# Mutational analysis of a minibinder against a bacterial YybH family protein

The binder covered a patch of a bacterial YybH family protein made up of a short stretch of helix, several strand residues and the neighboring loops. Aromatic, aliphatic and proline side chains lay there among polar and charged groups.

Target sequence: MPANEPEQLHRLFEQAFNAGDLEALMELYEPDAALIPQPGVTVEGSDGIREALRWFLDRRGQISLDTTLSLRVGDLAYLSNRWTLTGGTMPDGSPAALGATTAEVARRQDDGSWLYVIDNAWGDQATA

Starting binder sequence: SRDVRILESLLARMERAIKKLAAVETEEEFEAEQQKYYQAALNFDYRAKMAKLEPETREYLLREFARLLKLMREVAEEVLSR

Predicted starting complex, target first:
Amino acid sequence: MPANEPEQLHRLFEQAFNAGDLEALMELYEPDAALIPQPGVTVEGSDGIREALRWFLDRRGQISLDTTLSLRVGDLAYLSNRWTLTGGTMPDGSPAALGATTAEVARRQDDGSWLYVIDNAWGDQATA
Amino acid sequence: SRDVRILESLLARMERAIKKLAAVETEEEFEAEQQKYYQAALNFDYRAKMAKLEPETREYLLREFARLLKLMREVAEEVLSR
């Protein structure tokens, strides 16, 4: 199901992530989008985004995204959510939990759906 | 290299959080230090996998990372047993 409003990207992301569905996650991004998967790291384009999302999925937790801001201006939207990952694992298998507030830009497509063009998963943290 | 400096800084953040966790007095303090630890540890793991490092440097950094992962388990178990 495509996002018909920008903030629907958050629910679609949550559903795809918790289903472990990497291809559904990839469908939420423009092919040339940028993702910040860790403070101080930027990846661009489908290959980089796929690799980063695979790393997150390998944590095997459940994610919750709570929309905190949705501001649309024309075909652009500035979005933010508070996400939490619970039940995840460290590389040695021990428990881990993680969360942050995002800063995101989405763009309306010709068919009226919305895709991420910038996804900063760590919008509330300083970068190196 | 810049990658090495960043990875070493993340290891230092992990160790600092572990030391503070050993001295916490409340559940809220425990959770706060635990989160700092997780953020540093997961950032390290991500960056170490993506970085182009000399084999000997990678081995050293990963050995230190493994030591801190083990230390965290030991410290957290001790604190929670109080």

The starting binder, a helical chain of 82 residues, met this surface with its second and third helices. All structures and effects on binding described here came from computation, and none was measured. Each mutant was built from, and compared with, the best binder so far, called the parent.

1. D45E lengthened an aspartate in the binder's helix 2 that hydrogen-bonded to target W55 and lay against target P91. The predicted consequence for complex formation was a large loss. The glutamate touched both residues and formed a salt bridge with target R59, but the hydrogen bond was gone. The new charge pair apparently could not replace the fit of the shorter side chain.

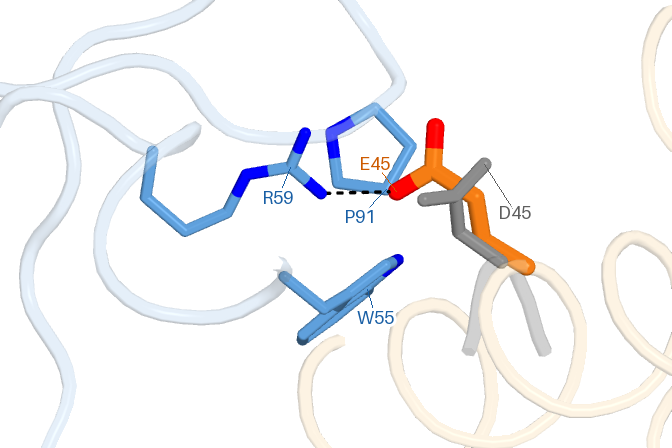
D45E with target W55, R59 and P91; close-ups show the old side chain in gray, the new one in orange and target residues in blue. Only one of the repeated predictions is pictured each time, with dashes for its possible hydrogen bonds; only those that persist from model to model count as bonds in the text.

2. D45L replaced the same aspartate, the partner of target W55, with a hydrophobic residue of similar size. Versus the parent, the mutant was predicted to bind far worse, and it had no reliable docked position. Leucine cannot accept a hydrogen bond, which again suggested that the bond to the tryptophan mattered.

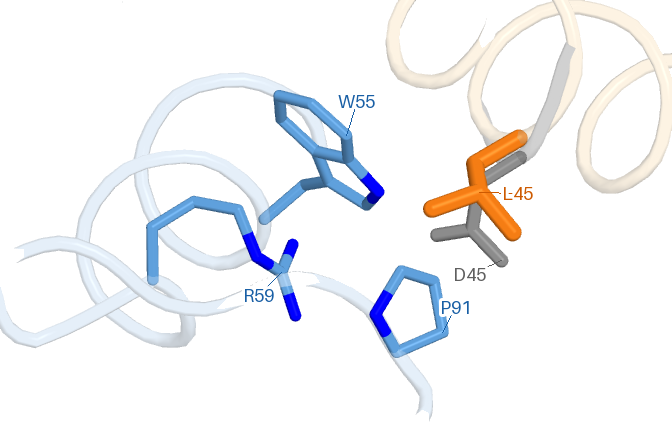
D45L with target W55, R59 and P91.

3. Y38W enlarged a helix 2 residue that rested on target M90, A96 and A97 and hydrogen-bonded to the backbone of target P95. According to the model, the mutation likely enhanced binding, and the mutant became the parent. Tryptophan kept all of these contacts. Its broader ring probably covered the nonpolar patch more fully while still providing a hydrogen-bond donor.

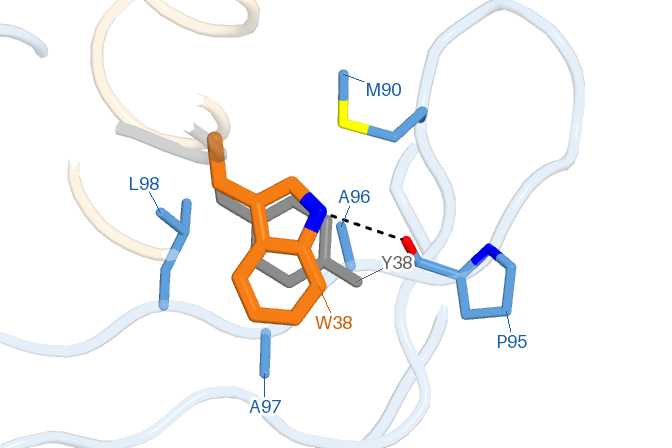
Y38W with target M90, P95, A96, A97 and L98.

4. L42R put a positive charge in place of a helix 2 leucine that nestled against target W55, M90 and L98. The predicted result was a much worse binder, which the model could not place with confidence. Burying a charge among these hydrophobic side chains would be costly, and nearby target R59 may have added repulsion.

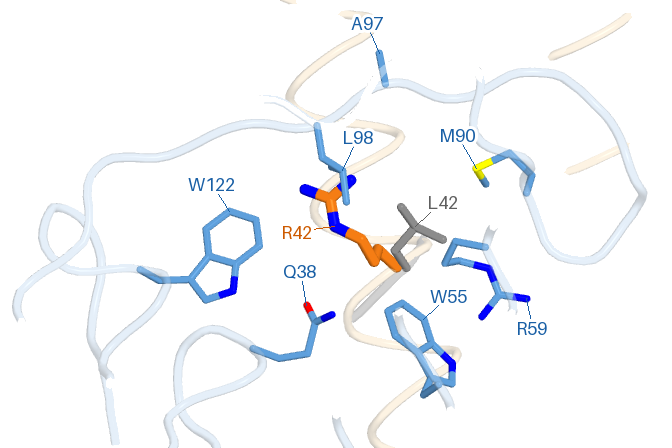
L42R with target residues including W55, R59, M90 and L98.

5. Y37F removed the hydroxyl from a helix 2 tyrosine that, in the current parent, touched target M90. In the calculation, this change strongly disfavored binding and left the arrangement of the complex uncertain. Phenylalanine should pack against methionine about as well as tyrosine does, so the contact did not explain the result.

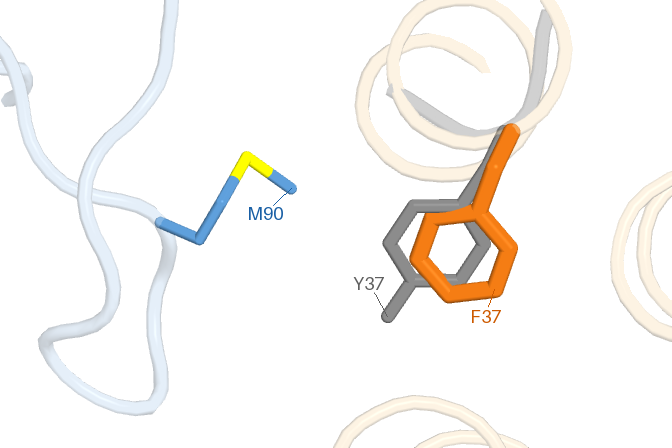
Y37F with target M90.

6. Y46F made the same substitution farther along helix 2, where the ring lay against target P37, Q38, A52 and W55. The computed effect on complex formation was a severe loss, with no dependable model of the bound state. Since the ring was retained, the hydroxyl seemed important, although it had no evident hydrogen-bond partner in this parent.

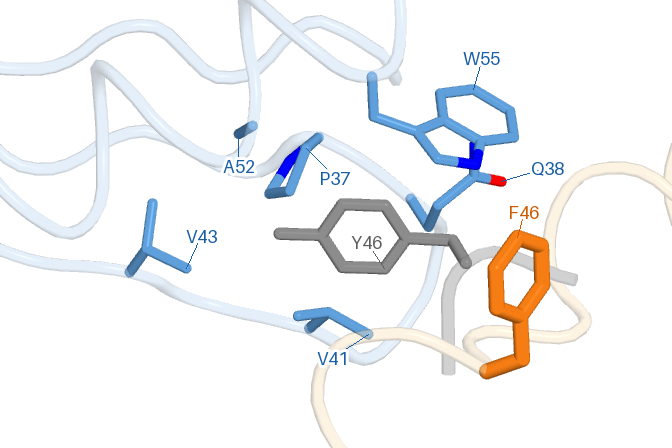
Y46F with target residues including P37, Q38, A52 and W55.

7. D45F/M50L changed two helix 2 residues: the aspartate bonded to target W55, and a methionine that touched target E51. Relative to the parent, the double mutant was expected to bind much more weakly, and its placement was unresolved. Loss of the hydrogen bond fitted the earlier results at position 45, but the two mutations could not be judged separately.

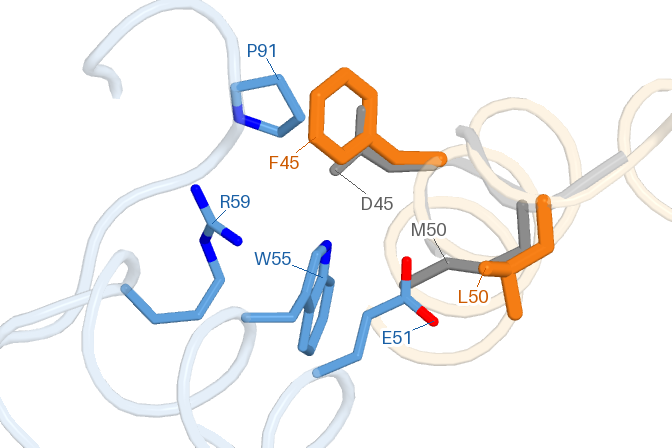
D45F/M50L with target E51, W55, R59 and P91.

8. A41L/R47L introduced two leucines into helix 2. The alanine had only grazed target M90, whereas the arginine had hydrogen-bonded to the backbone of target P39 and G40 and leaned on target V41. The model indicated that the pair likely diminished binding greatly, and it offered no convincing complex. Crowding at position 41, loss of the arginine's hydrogen bonds, or both could have been responsible.

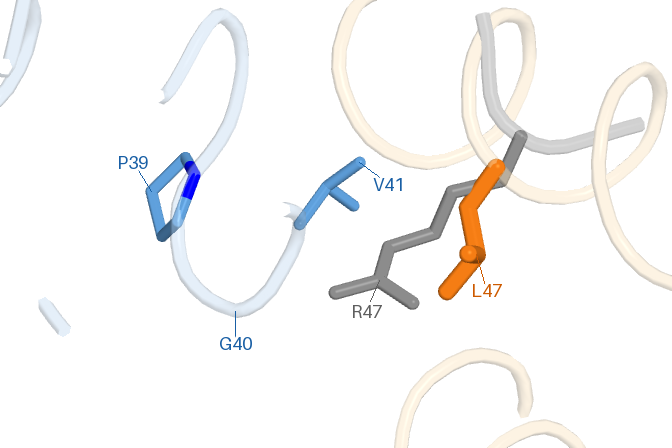
R47L with target P39, G40 and V41.

9. R2Q removed a charge near the start of helix 1, where the arginine had no lasting contact with the target. The prediction was essentially no change in binding, and the parent was retained. The glutamine made no persistent contact either, as suited a position outside the interface.

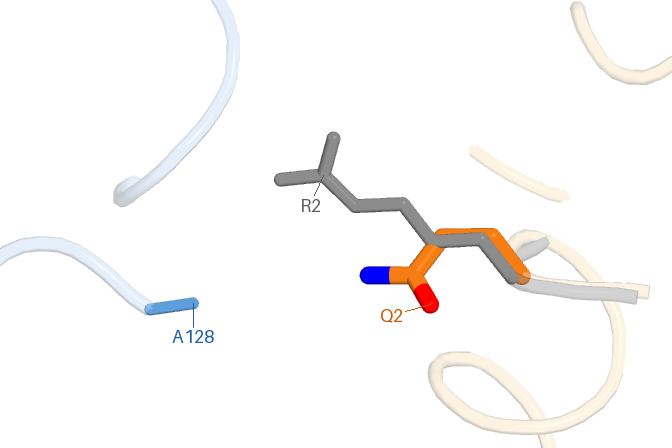
R2Q with target A128.

10. N43S shortened a helix 2 asparagine that lay against target Q38 and, in this parent, hydrogen-bonded to the backbone of target P39. This mutation within the binding region was computed to disfavor binding heavily, and no clear binding mode emerged. Serine is also polar, but it was probably too short to reach the target loop.

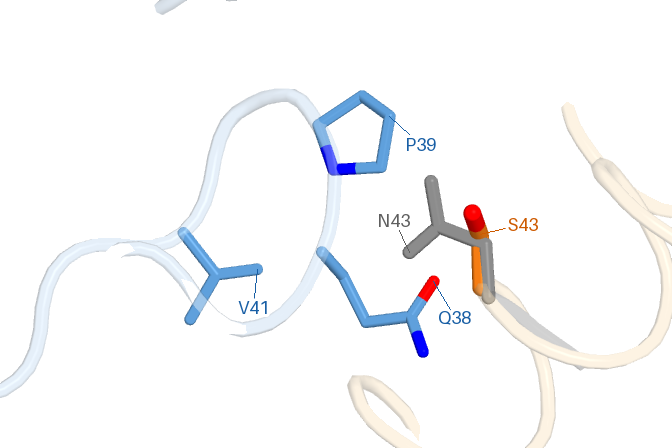
N43S with target Q38, P39 and V41.

11. D45E was tried again, now alongside binder W38, with the aspartate still contacting target W55 and P91. The modelled consequence for the complex was once more a large loss. Glutamate again exchanged the hydrogen bond for a salt bridge with target R59. Binder Q35 gained contacts with target A97 and L98, but binder Y37 and L42 lost target M90, and binder W38 lost target A96. The longer side chain may have shifted the helix.

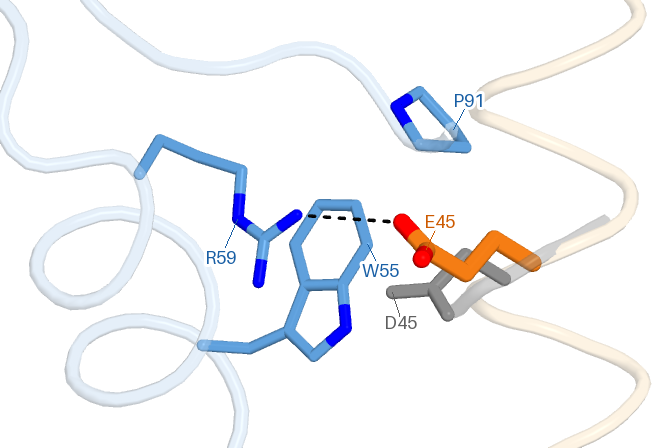
D45E with target W55, R59 and P91.

12. L69M altered a helix 3 leucine that rested against target D92. Compared with the parent, the mutant was predicted to bind better, and it was carried forward. Methionine kept that contact and also reached target M90, against which binder A41 now packed as well. The longer, more flexible side chain probably completed the hydrophobic enclosure of the target's methionine.

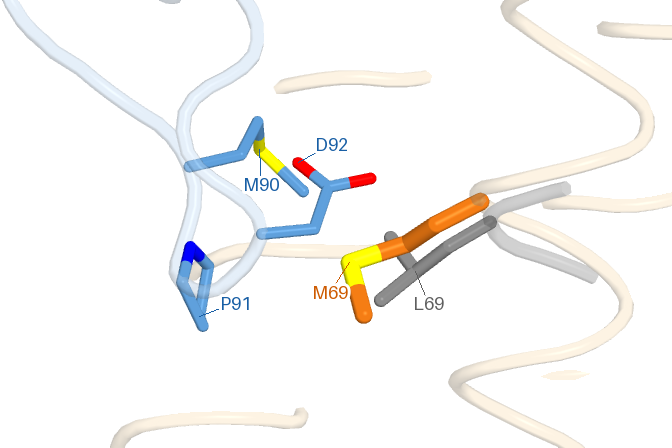
L69M with target M90, P91 and D92.

13. W38H placed a smaller ring where the tryptophan covered target M90, P95, A96 and A97. Judging from the model, the mutation likely weakened binding by a wide margin. Histidine preserved the hydrogen bond to the target P95 backbone but packed only against target A96. A salt bridge seen in this parent between binder D45 and target R59 also disappeared. The predicted order of tryptophan, tyrosine and histidine suggested that nonpolar ring area counted here.

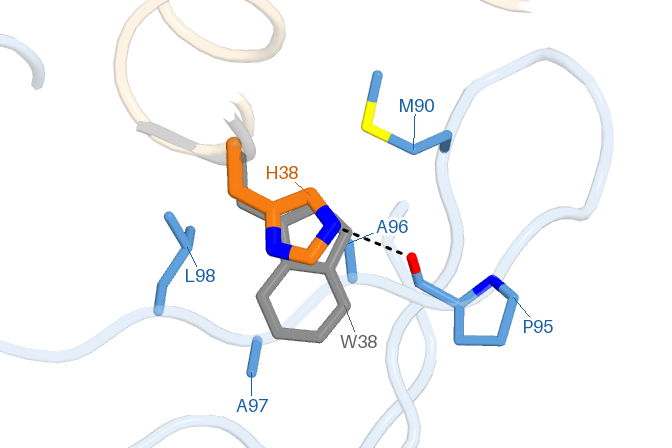
W38H with target M90, P95, A96, A97 and L98.

14. Y46W enlarged the binder's ring amid target P37, Q38, A52 and W55. The computed outcome was a far poorer binder without a well-defined position on the target. The indole may have been too wide for the site, and, like phenylalanine, it lacked the tyrosine hydroxyl.

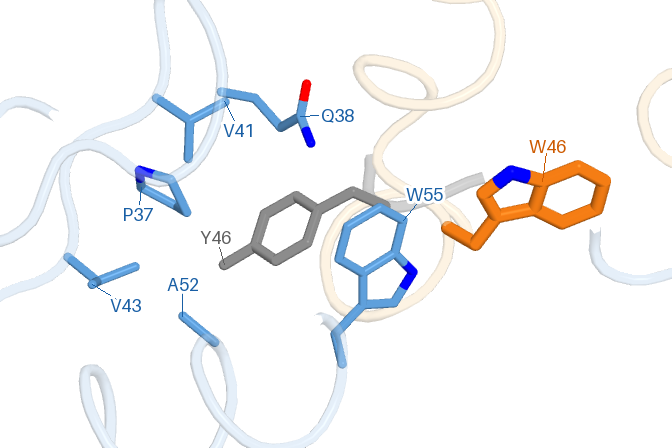
Y46W with target residues including P37, Q38, A52 and W55.

15. R47E reversed the charge of the arginine that bonded to the backbone of target P39 and lay on target V41. The substitution was predicted to work strongly against binding, and the model settled on no trustworthy complex. Glutamate, like the leucine tried earlier, cannot donate a side-chain hydrogen bond to a backbone carbonyl, which was a plausible cause.

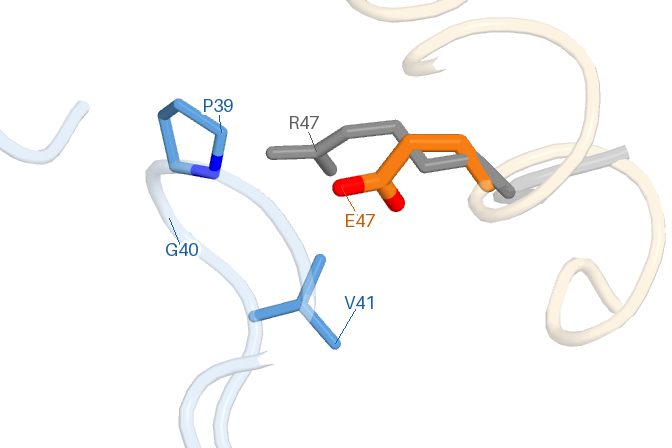
R47E with target P39, G40 and V41.

16. L42E brought a negative charge to the site where leucine met target W55, M90 and L98. For complex formation, the calculation gave a steep loss, and the docking was uncertain. With charges of both signs faring badly, the likeliest explanation was that this site needed a hydrophobic side chain.

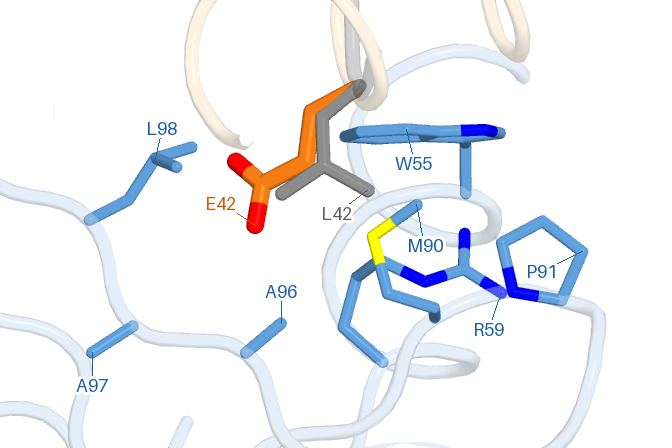
L42E with target residues including W55, R59, M90 and L98.

17. M50R/M72E replaced two methionines, one in helix 2 that touched target E51 and one in helix 3 with no regular target contact. Against the parent, the double mutant was expected to bind better, and both mutations were kept. Binder R50 still packed against target E51 and added a salt bridge to it, while binder E72 remained clear of the target. The charge pair was a reasonable explanation, but neither mutation was tested alone.

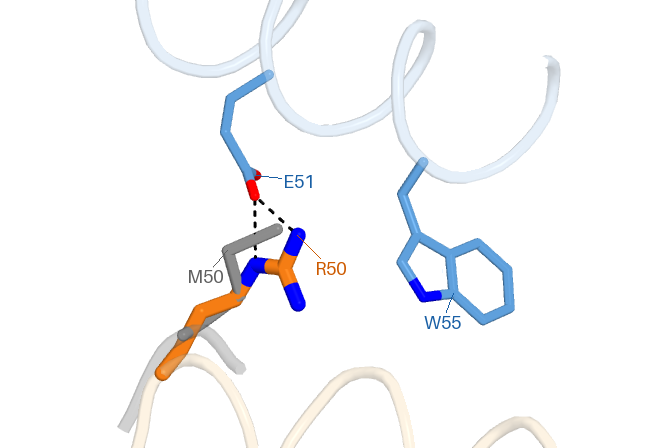
M50R with target E51 and W55.

18. R73Q shortened and neutralized a helix 3 arginine that lay against target S94. By the model's account, it likely reduced binding drastically, leaving no credible bound arrangement. The arginine had formed a salt bridge with target D92 in the starting design. That bridge was not evident in this parent, so lost charge attraction was only a tentative explanation.

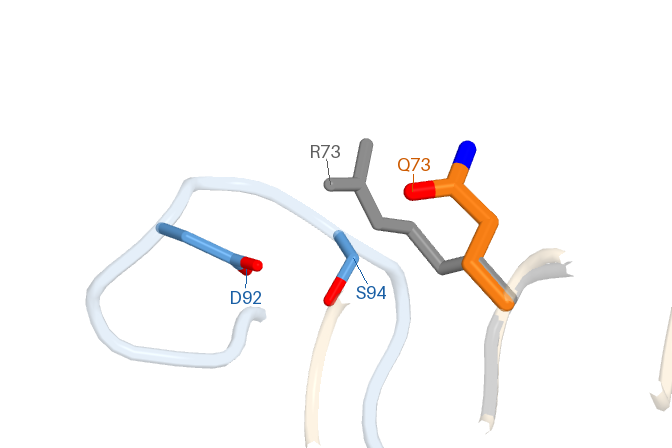
R73Q with target D92 and S94.

19. Q39R/Y46G changed two helix 2 residues. The glutamine had touched target W122, and the tyrosine had packed against target P37, Q38, A52 and W55 and, in this parent, hydrogen-bonded to target E51. The prediction was a much weaker binder that could not be positioned reliably. Glycine removed the whole side chain and tends to destabilize helices, though the arginine may also have contributed.

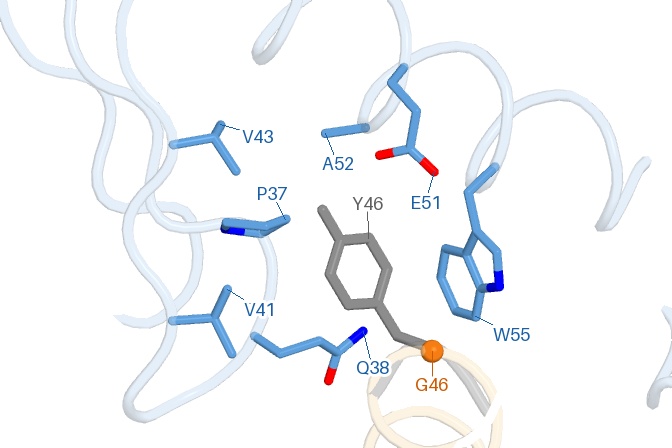
Y46G with target residues including P37, Q38, E51, A52 and W55.

The best design was mutant 17, which carried Y38W/M50R/L69M/M72E. It was predicted to bind far better than the starting design, and its interface was modelled with confidence.

Final binder sequence: SRDVRILESLLARMERAIKKLAAVETEEEFEAEQQKYWQAALNFDYRAKRAKLEPETREYLLREFARLMKLEREVAEEVLSR

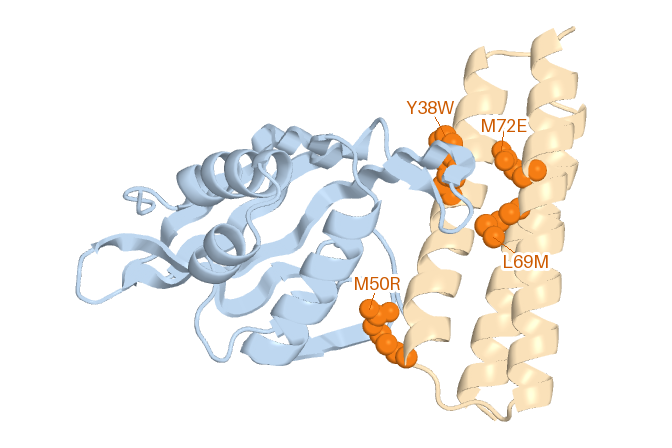
The final complex, with the target in pale blue, the binder in pale orange and side chains that differ from the start as orange spheres.

The predictions favored a hydrophobic center around target M90. On the binder, this meant a large aromatic hydrogen-bond donor at position 38, with tryptophan the best tried, together with leucine at 42, methionine at 69 and the original tyrosine at 37. Beside this center, they favored precisely sized polar residues: binder D45 against target W55, binder Y46 between the target's helix and its P37 loop, and binder N43 and R47 along that loop. At the edges, they supported keeping binder R73 near target D92 and S94 and, less certainly, placing arginine at 50 opposite target E51.

The changes to avoid, by these predictions, were a charge at binder position 42, a small ring at 38, a longer or nonpolar residue at 45, a shorter one at 43, and loss of the arginine at 47 or 73. Even conservative replacements of the tyrosines at 37 and 46 were disfavored, and a new salt bridge did not compensate when it came at the expense of the hydrogen bond to target W55.